Editing a nanobody against a Variovorax DUF2442 protein

The target is a DUF2442 domain-containing protein from Variovorax.

Target sequence: MDEKICFIYSRDRKHRLAIFRRASGAFGSVEEYHFTNDEAGLEGWASFAPRTSYYADLDVAKRESIFDVSWPVGDEGFVSAADLS

Starting nanobody, numbered sequentially rather than by an antibody scheme: EVQLVESGGGLVQPGGSLRLSCAASGSVFGIQVMAWYRQAPGKGRELVAGIYSDGKTIYADSVKGRFTISRDNAKNTLYLQMNSLRPEDTAVYYCAFLIADRRRVGVTPYWGQGTLVTVSS

Predicted structure:
């Protein structure tokens, strides 16, 4: 089961990039977006398809993954998934 | 097109239990949230419980401790275990799956037809 390790948010906080650990131990990334659905009265984060990138090192995964986002990156940098609970 | 079918409703005495099921037709990809709602006669539809793709759950305050939402991802099936039922739980229960294309922003809710739960005092 893939485990999300950390996130970096867009400036408007409507987008984020997650770095996750694959079952193999390597790291990957996936873009997510915040949704609000009025009909259902629900909000949350939804994921695009995970990227195919495969990194052995977490710091490399962080540095390389942010180059491909299409949105302005916020000033907070990467935050740990554990700190968001 | 996604079709959802609820089952498990019925008549039960106060204090009793029921287990609702909701199954999706065919192969379904991009499910972000699965949730149960209920609507009593003359009232609006209210969220009862939800489970997100990462496993996070939410519950209405009125059902916390009595109802448990769960899922079987292999079968795209959603469940609601309802214990300690009360007359005020009487309603038509609906399931909903919020589904994304995974290539673009946006989720679309798909609704079941509902299953009646009657708790008779």
């Amino acid at each position: 089961m893939d485990e999300k390790i950390c996130f970096i948010y867009s400036r408007d906080r409507k987008h984020r990039l997650a770095i996750f650990r694959r079952a193999s131990g390597a790291f990957g990334s996936v873009e997510e977006y915040h949704f609000t659905n009025d009909e259902a009265g629900l909000e949350g984060w939804a994921s695009f398809a995970p990227r195919t990138s495969y990194y052995a090192d977490l710091d490399v995964a962080k540095r390389e993954s942010i180059f491909d986002v299409s949105w302005p990156v916020g000033d907070e940098g990467f935050v740990s998934a554990a700190d968001l609970s | 097109e996604v079709q959802l079918v609820e089952s498990g409703g019925g008549l039960v005495q106060p204090g009793g239990s029921l287990r609702l099921s909701c199954a999706a037709s065919g192969s379904v990809f991009g499910i972000q949230v699965m949730a149960w709602y209920r609507q009593a006669p003359g009232k609006g539809r209210e969220l009862v419980a939800g489970i997100y793709s990462d496993g996070k759950t939410i519950y209405a305050d009125s059902v916390k401790g009595r109802f448990t939402i769960s899922r079987d991802n292999a079968k795209n099936t959603l469940y609601l275990q309802m214990n300690s039922l009360r007359p005020e739980d009487t309603a038509v229960y609906y399931c909903a799956f919020l589904i994304a294309d995974r290539r673009r922003v946006g989720v679309t809710p798909y609704w079941g037809q509902g299953t009646l739960v009657t708790v008779s005092s």

Every structure and outcome below is a model's prediction, and none has been checked by experiment.

1. Q: What do p.Leu98Val, p.Arg102Tyr and p.Val105Ile, all in the binder's CDR3, do to the starting design? A: They are predicted to be harmless, and the start remains the reference. The shorter Val98 only grazes the target's Phe35, Ala40 and Leu42, which leucine rested against. Tyr102 keeps contact with target Phe48 and touches Ala49, but loses the backbone hydrogen bond to it. Ile105 reaches target Phe48 as well as Tyr33. Gains and losses may cancel.

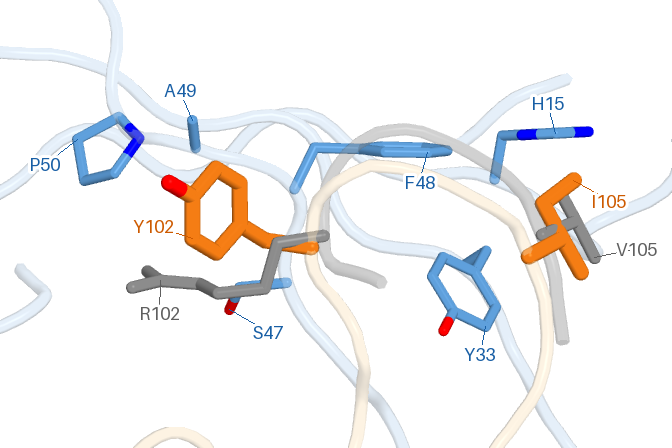
Edits p.Arg102Tyr and p.Val105Ile near target Tyr33, Phe48 and Ala49, with old side chains gray, new ones orange and target residues blue. Here and below, any dashes link polar atoms that lie close in one sampled model; only those that persist from model to model count as bonds in the text.

2. Q: How does CDR3 take p.Val107Leu with p.Pro109Lys? A: Computed binding goes down sharply, and the model cannot place the binder reliably. In the reference, Val107 lies against target Phe35, its backbone hydrogen-bonded to Asn37, while Pro109 meets target Asn37 and Glu39. Extra bulk or the loss of proline's rigidity could unsettle this stretch.

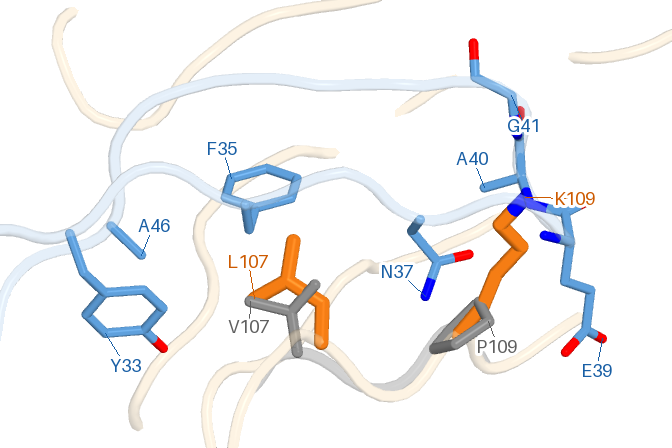
Edits p.Val107Leu and p.Pro109Lys overlaid on the reference pose, near target Phe35, Asn37 and Glu39.

3. Q: What about p.Leu98Phe with p.Arg104Ser? A: The pair is predicted to be very harmful, leaving no trustworthy pose. Arg104 only skimmed the target, whereas Leu98 nestled among its Phe35, Ala40 and Leu42. A ring too large for that space is a plausible, unproven explanation.

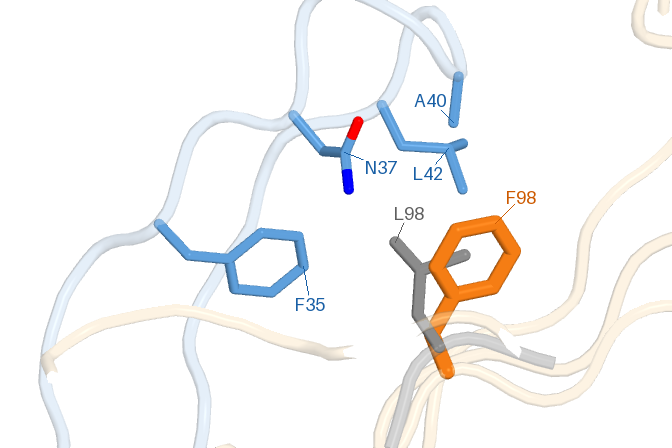
Edit p.Leu98Phe near target Phe35, Ala40 and Leu42.

4. Q: What happens with p.Gln32Ile in CDR1, plus p.Arg104Phe and p.Val107Ser? A: Computed binding hardly moves, so the reference stays. Ile32 trades a hydrogen bond to the target's Ser47 backbone for contact with its Phe35. Ser107 keeps valine's contacts and adds a hydrogen bond to target Asn37, while Phe104 finds no lasting partner. The binder's Asp101 and Arg102 gain bonds to target Tyr33 and Ser47 respectively, but Arg102 loses its bond to Ala49.

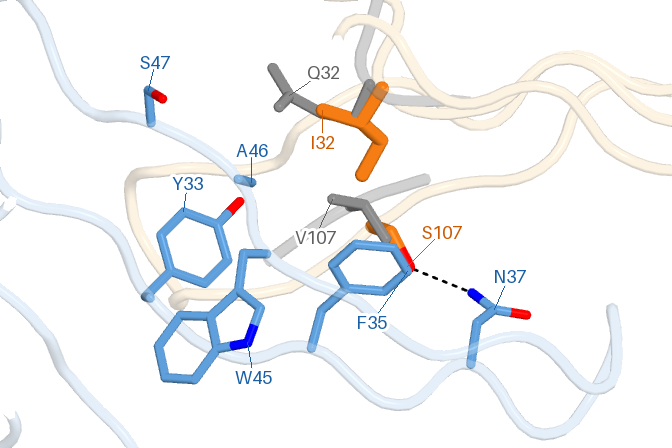
Edits p.Val107Ser and p.Gln32Ile near target Phe35, Asn37, Ala46 and Ser47.

5. Q: How does p.Leu98Trp fare alongside p.Arg102His? A: Computed binding drops steeply, with no dependable placement. Histidine may disturb the binder's contact with target Phe48 and Ala49. But tryptophan is bulkier even than the phenylalanine of variant 3, which strengthens the suspicion that space at binder position 98 is limited.

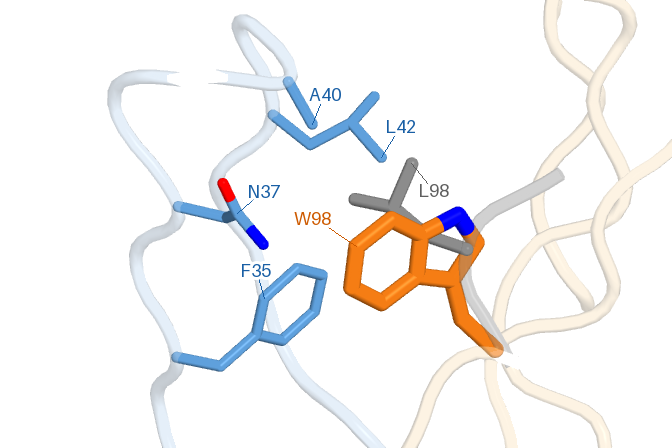
Edit p.Leu98Trp near target Phe35, Ala40 and Leu42.

6. Q: What comes of combining p.Gln32Leu, p.Arg104Lys and p.Val107Leu? A: This set is predicted to be very harmful, and the pose becomes uncertain. Leu32 cannot make glutamine's side-chain bond to target Ser47, but neither could the tolerated Ile32. Leu107, shared with variant 2, may be the likelier problem, perhaps crowding target Phe35.

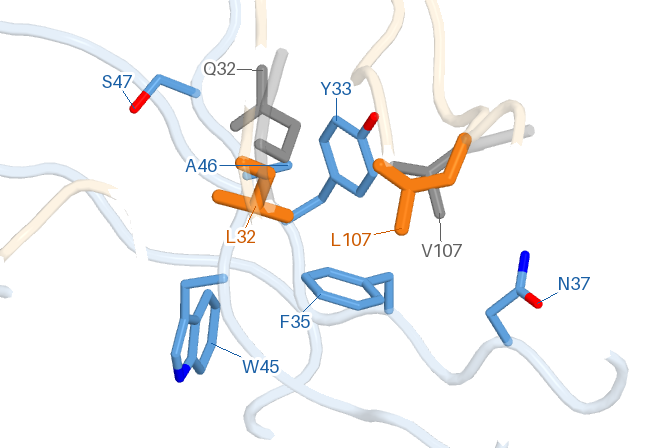
Edits p.Gln32Leu and p.Val107Leu near target Phe35, Asn37, Ala46 and Ser47.

7. Q: And p.Gln32Glu, p.Arg104Trp and p.Val105Leu? A: They are predicted to be helpful, and all three enter the new reference. Glu32 preserves glutamine's contact with target Ala46 and its bond to the Ser47 backbone, while Trp104 has no persistent contact. Leu105 spans the target's Tyr33 and Phe48, where valine reached only Tyr33. Binder Arg102 gains Tyr33 contact and swaps its bond from target Ala49 to Ser47, while Leu98 slips off target Phe35. Better coverage of Tyr33 and Phe48 may help, though no edit can be credited alone.

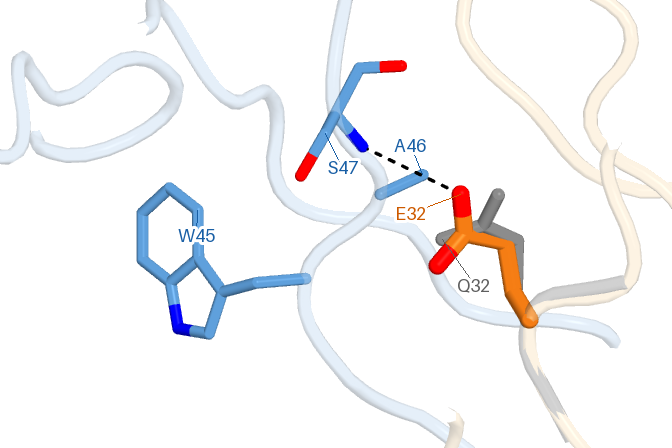
Edit p.Gln32Glu near target Trp45, Ala46 and Ser47.

8. Q: What is the effect of p.Tyr52Arg in CDR2 with p.Ala100Arg in CDR3? A: Computed binding goes down a long way, and no convincing complex emerges. Tyr52 was hydrogen-bonded to the backbone of target Glu43, and Ala100 sat just at the edge of target Tyr33. Long, charged arginines may fit poorly at either site.

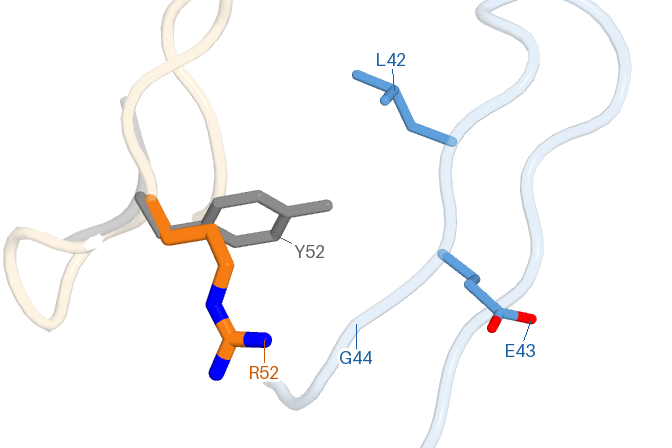
Edit p.Tyr52Arg overlaid on the reference pose, near target Leu42, Glu43 and Gly44.

9. Q: How do p.Tyr52Phe, p.Ala100His and p.Leu105Phe work together? A: The prediction is that they are very harmful. Without a hydroxyl, Phe52 loses the bond to target Glu43. His100 bonds to target Tyr33 and Ser47, and Phe105 extends to target His15. However, the pose shifts: binder Arg102 lets go of Tyr33 and Ser47, and framework Trp111 no longer leans on target Glu39. The new contacts seem to come at the expense of established ones.

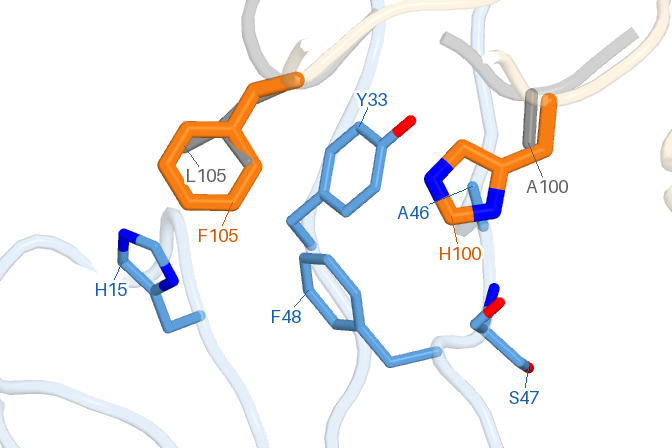
Edits p.Leu105Phe and p.Ala100His near target His15, Tyr33, Ser47 and Phe48.

10. Q: What follows from p.Asp101Arg and p.Arg102Lys? A: Computed binding goes down. Arg101 has no stable contact, and Lys102 merely brushes target Tyr33, giving up arginine's hold on Phe48 and Ser47. Binder Leu105 also leaves Tyr33 and Phe48, although Trp104 moves onto Phe48. Lysine keeps the charge but lacks arginine's flat end, which may matter against aromatic rings.

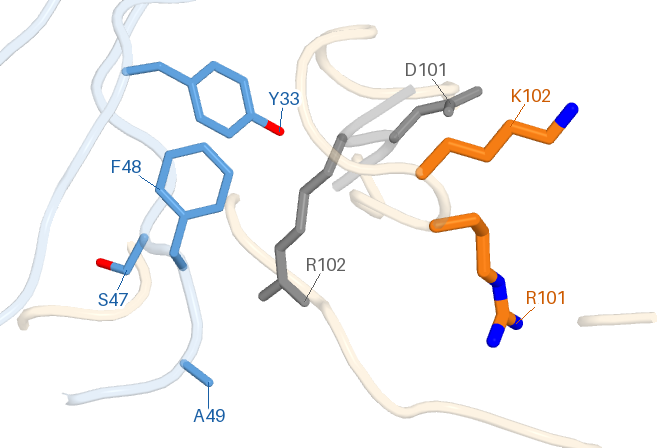
Edits p.Arg102Lys and p.Asp101Arg near target Tyr33, Ser47 and Phe48.

11. Q: What do p.Val107Thr and p.Pro109Ala change? A: They are predicted to be harmless but are not carried forward. Threonine, close to valine in shape, keeps the contact with target Phe35 and the backbone bond to Asn37, and adds a further bond to Asn37. Ala109 largely withdraws from target Asn37 and Glu39. Proline thus looks dispensable, at least beside Thr107.

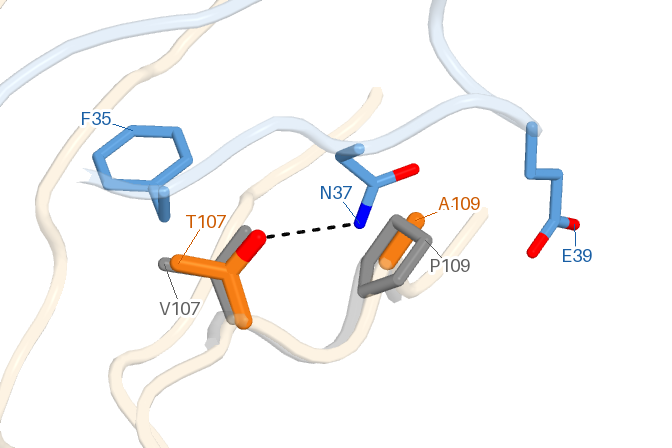
Edits p.Val107Thr and p.Pro109Ala near target Phe35, Asn37 and Glu39.

12. Q: What happens when p.Tyr52Phe joins p.Asp101Tyr and p.Pro109Asn? A: Computed binding falls heavily, and the model settles on no reliable pose. Phe52 again lacks the hydroxyl that reached target Glu43, a loss shared with variants 8 and 9. The CDR3 edits, beside target Tyr33 and Asn37, could also contribute.

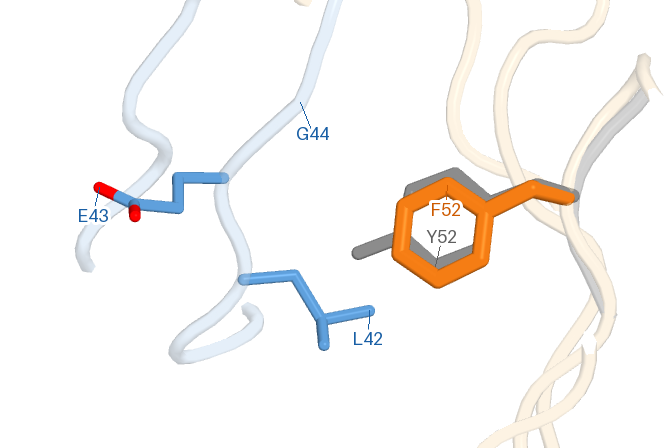
Edit p.Tyr52Phe overlaid on the reference pose, near target Leu42, Glu43 and Gly44.

13. Q: How does p.Met34Gln in CDR1 do with p.Arg102Tyr? A: Computed binding goes up, and both edits join the reference. Neither residue at binder position 34 holds a target contact, so any effect there is presumably indirect. Tyr102 retains arginine's contacts with target Tyr33 and Phe48 and its bond to the Ser47 backbone, and now also rests against Ser47. A ring tipped with a hydroxyl seems to suit this spot, although the same edit brought no net gain among different neighbours in variant 1.

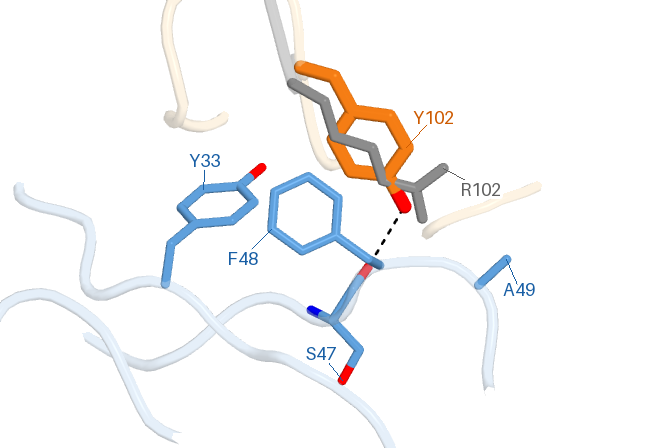
Edit p.Arg102Tyr near target Tyr33, Ser47 and Phe48.

14. Q: What about p.Glu32Met, p.Val33Asp and p.Val107Ile? A: Together they are predicted to be very harmful, with no credible docking. Met32 removes the group that bonded to target Ser47, Asp33 would bring a charge near the hydrophobic target residues Phe35 and Leu42, and Ile107 enlarges a position where only small side chains have been tolerated. Any of these could be responsible.

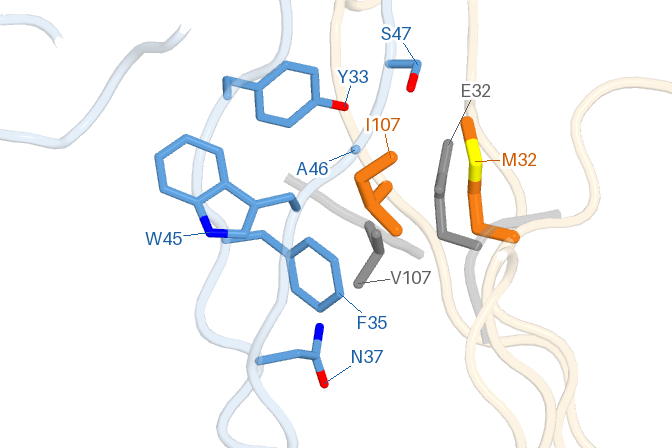
Edits p.Val107Ile and p.Glu32Met overlaid on the reference pose, near target Phe35, Asn37, Ala46 and Ser47.

15. Q: What do p.Ile58Trp in CDR2 and p.Leu105Gly do? A: Computed binding goes down markedly. Trp58 makes fuller contact with target Leu42 than isoleucine did, but Gly105 has no side chain to cover target Tyr33 and Phe48. Binder Tyr102 loses Tyr33 and its Ser47 bond, and the backbone bond that the reference's Asp101 makes to Tyr33 disappears. Leu105 may therefore brace the surrounding loop.

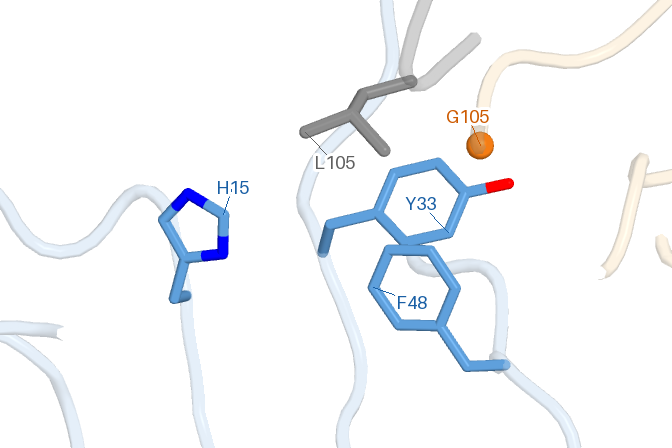
Edit p.Leu105Gly near target His15, Tyr33 and Phe48.

16. Q: How do p.Asp101Arg and p.Leu105His compare with the reference? A: A large fall in binding is predicted. Arg101 loses the backbone bond to target Tyr33, and His105 only skims that ring. Binder Glu32 and Tyr102 both lose their bonds to target Ser47. The binder's Arg103 and Trp104 move onto target Phe48, suggesting a rearranged loop that fits less well.

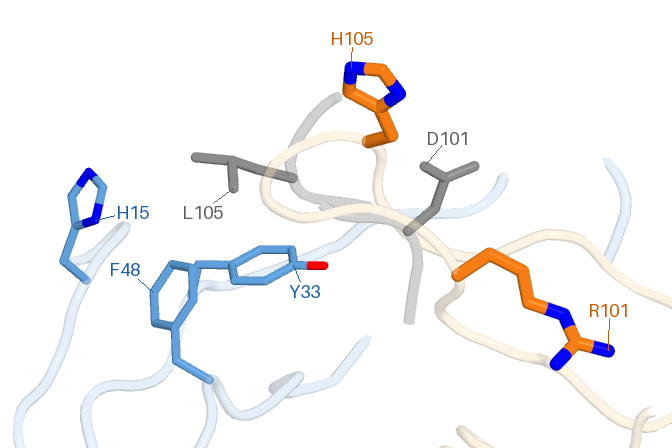
Edits p.Leu105His and p.Asp101Arg near target His15, Tyr33 and Phe48.

17. Q: What results from p.Glu32Leu, p.Leu105Asp and p.Gly106Phe? A: These edits are predicted to be very harmful. Leu32 gains target Phe35 but forfeits the Ser47 bond. Charged Asp105 mostly leaves target Tyr33 and Phe48, and Phe106 loses glycine's backbone bond to Tyr33. Binder Trp104 steps in against both rings, apparently without making up for the bonds that Asp101 and Tyr102 also lose.

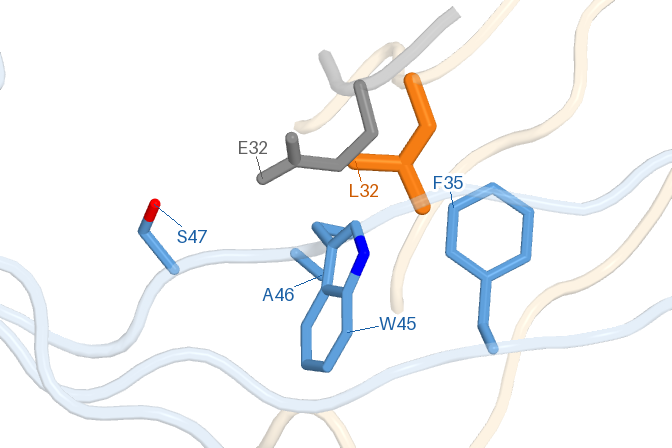
Edit p.Glu32Leu near target Phe35, Ala46 and Ser47.

18. Q: What about p.Ile58Leu, p.Tyr102Phe and p.Gly106Phe? A: Computed binding goes down. Leu58 stays marginal to target Leu42, and this time Phe106 keeps the backbone bond to target Tyr33. Phe102 preserves tyrosine's packing but cannot bond to the target's Ser47 backbone. The missing hydroxyl is the clearest change, though a cost from replacing flexible glycine cannot be excluded.

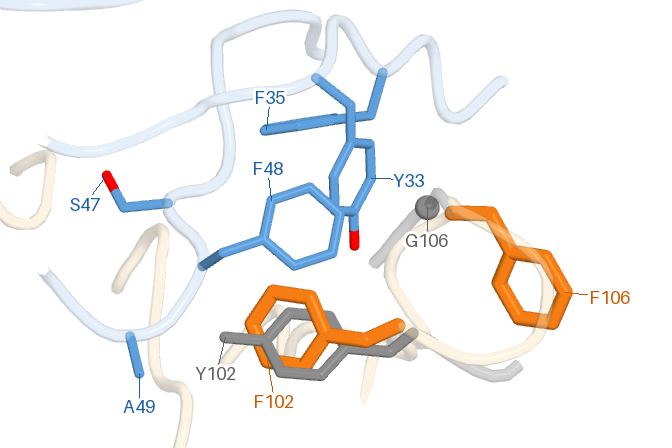
Edits p.Tyr102Phe and p.Gly106Phe near target Tyr33, Ser47 and Phe48.

19. Q: How do p.Ala100Asp, p.Tyr102Phe and p.Leu105Met fare? A: They are predicted to be very harmful. Asp100 gains a hydrogen bond to target Tyr33, but binder Asp101 loses its own, and Phe102 parts from target Ser47. Met105 still covers target Tyr33 and Phe48 and reaches His15. As in variant 9, extra contacts from positions 100 and 105 do not rescue the design, and the contacts only partly explain so large a drop.

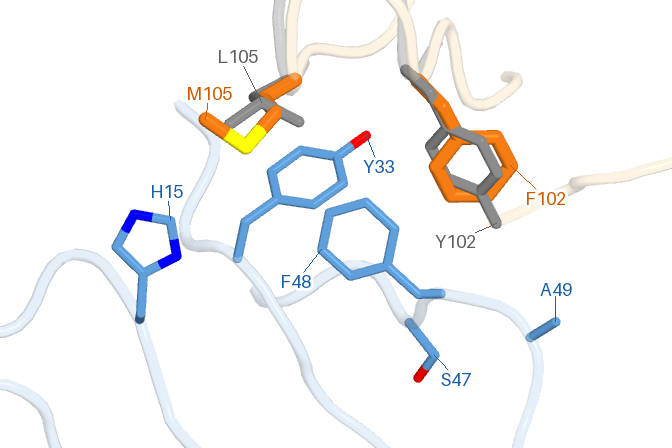
Edits p.Leu105Met and p.Tyr102Phe near target His15, Tyr33, Ser47 and Phe48.

The best design overall is variant 13, carrying p.Gln32Glu, p.Met34Gln, p.Arg102Tyr, p.Arg104Trp and p.Val105Leu. It is predicted to bind better than the start, with moderate confidence in the modelled interface.

Final sequence: EVQLVESGGGLVQPGGSLRLSCAASGSVFGIEVQAWYRQAPGKGRELVAGIYSDGKTIYADSVKGRFTISRDNAKNTLYLQMNSLRPEDTAVYYCAFLIADYRWLGVTPYWGQGTLVTVSS

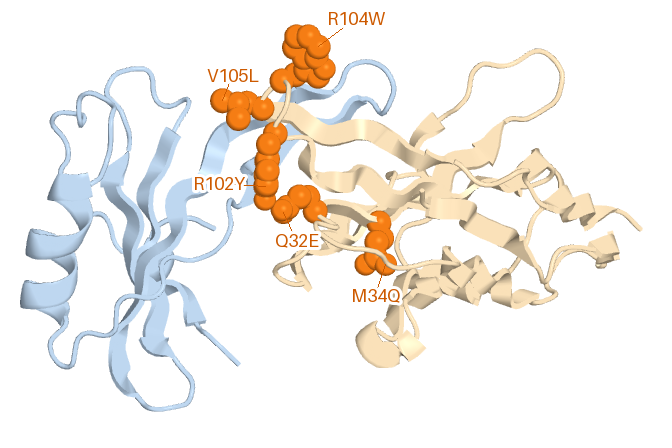
The final complex, with the target pale blue, the binder pale orange and side chains that differ from the start as orange spheres.

What does this target want from a binder? Every variant combined edits, so these preferences are inferences. Against the target's Tyr33 and Phe48, the predictions favor leucine at binder position 105 and, at 102, a tyrosine that can also bond to the target's Ser47 backbone. Binder Asp101 and Gly106 support this patch through backbone bonds to Tyr33.

They also favor side chains that reach exposed target backbone: Glu32 to Ser47, Tyr52 to Glu43 and framework Tyr37 to Ala40. Tyr37 was never edited, nor was Trp111, which bonds to target Glu39. Around target Phe35, Asn37, Ala40 and Leu42, modest size is preferred: leucine or valine at binder position 98, and valine, threonine or serine at 107, with proline or alanine at 109.

The predictions argue against aromatic rings at binder position 98, anything larger than valine at 107, enlarging Ala100, and removing the hydroxyl of Tyr52 or Tyr102. They also disfavor arginine at 101 and glycine or polar residues at 105, where even phenylalanine and methionine appeared only in poorer variants.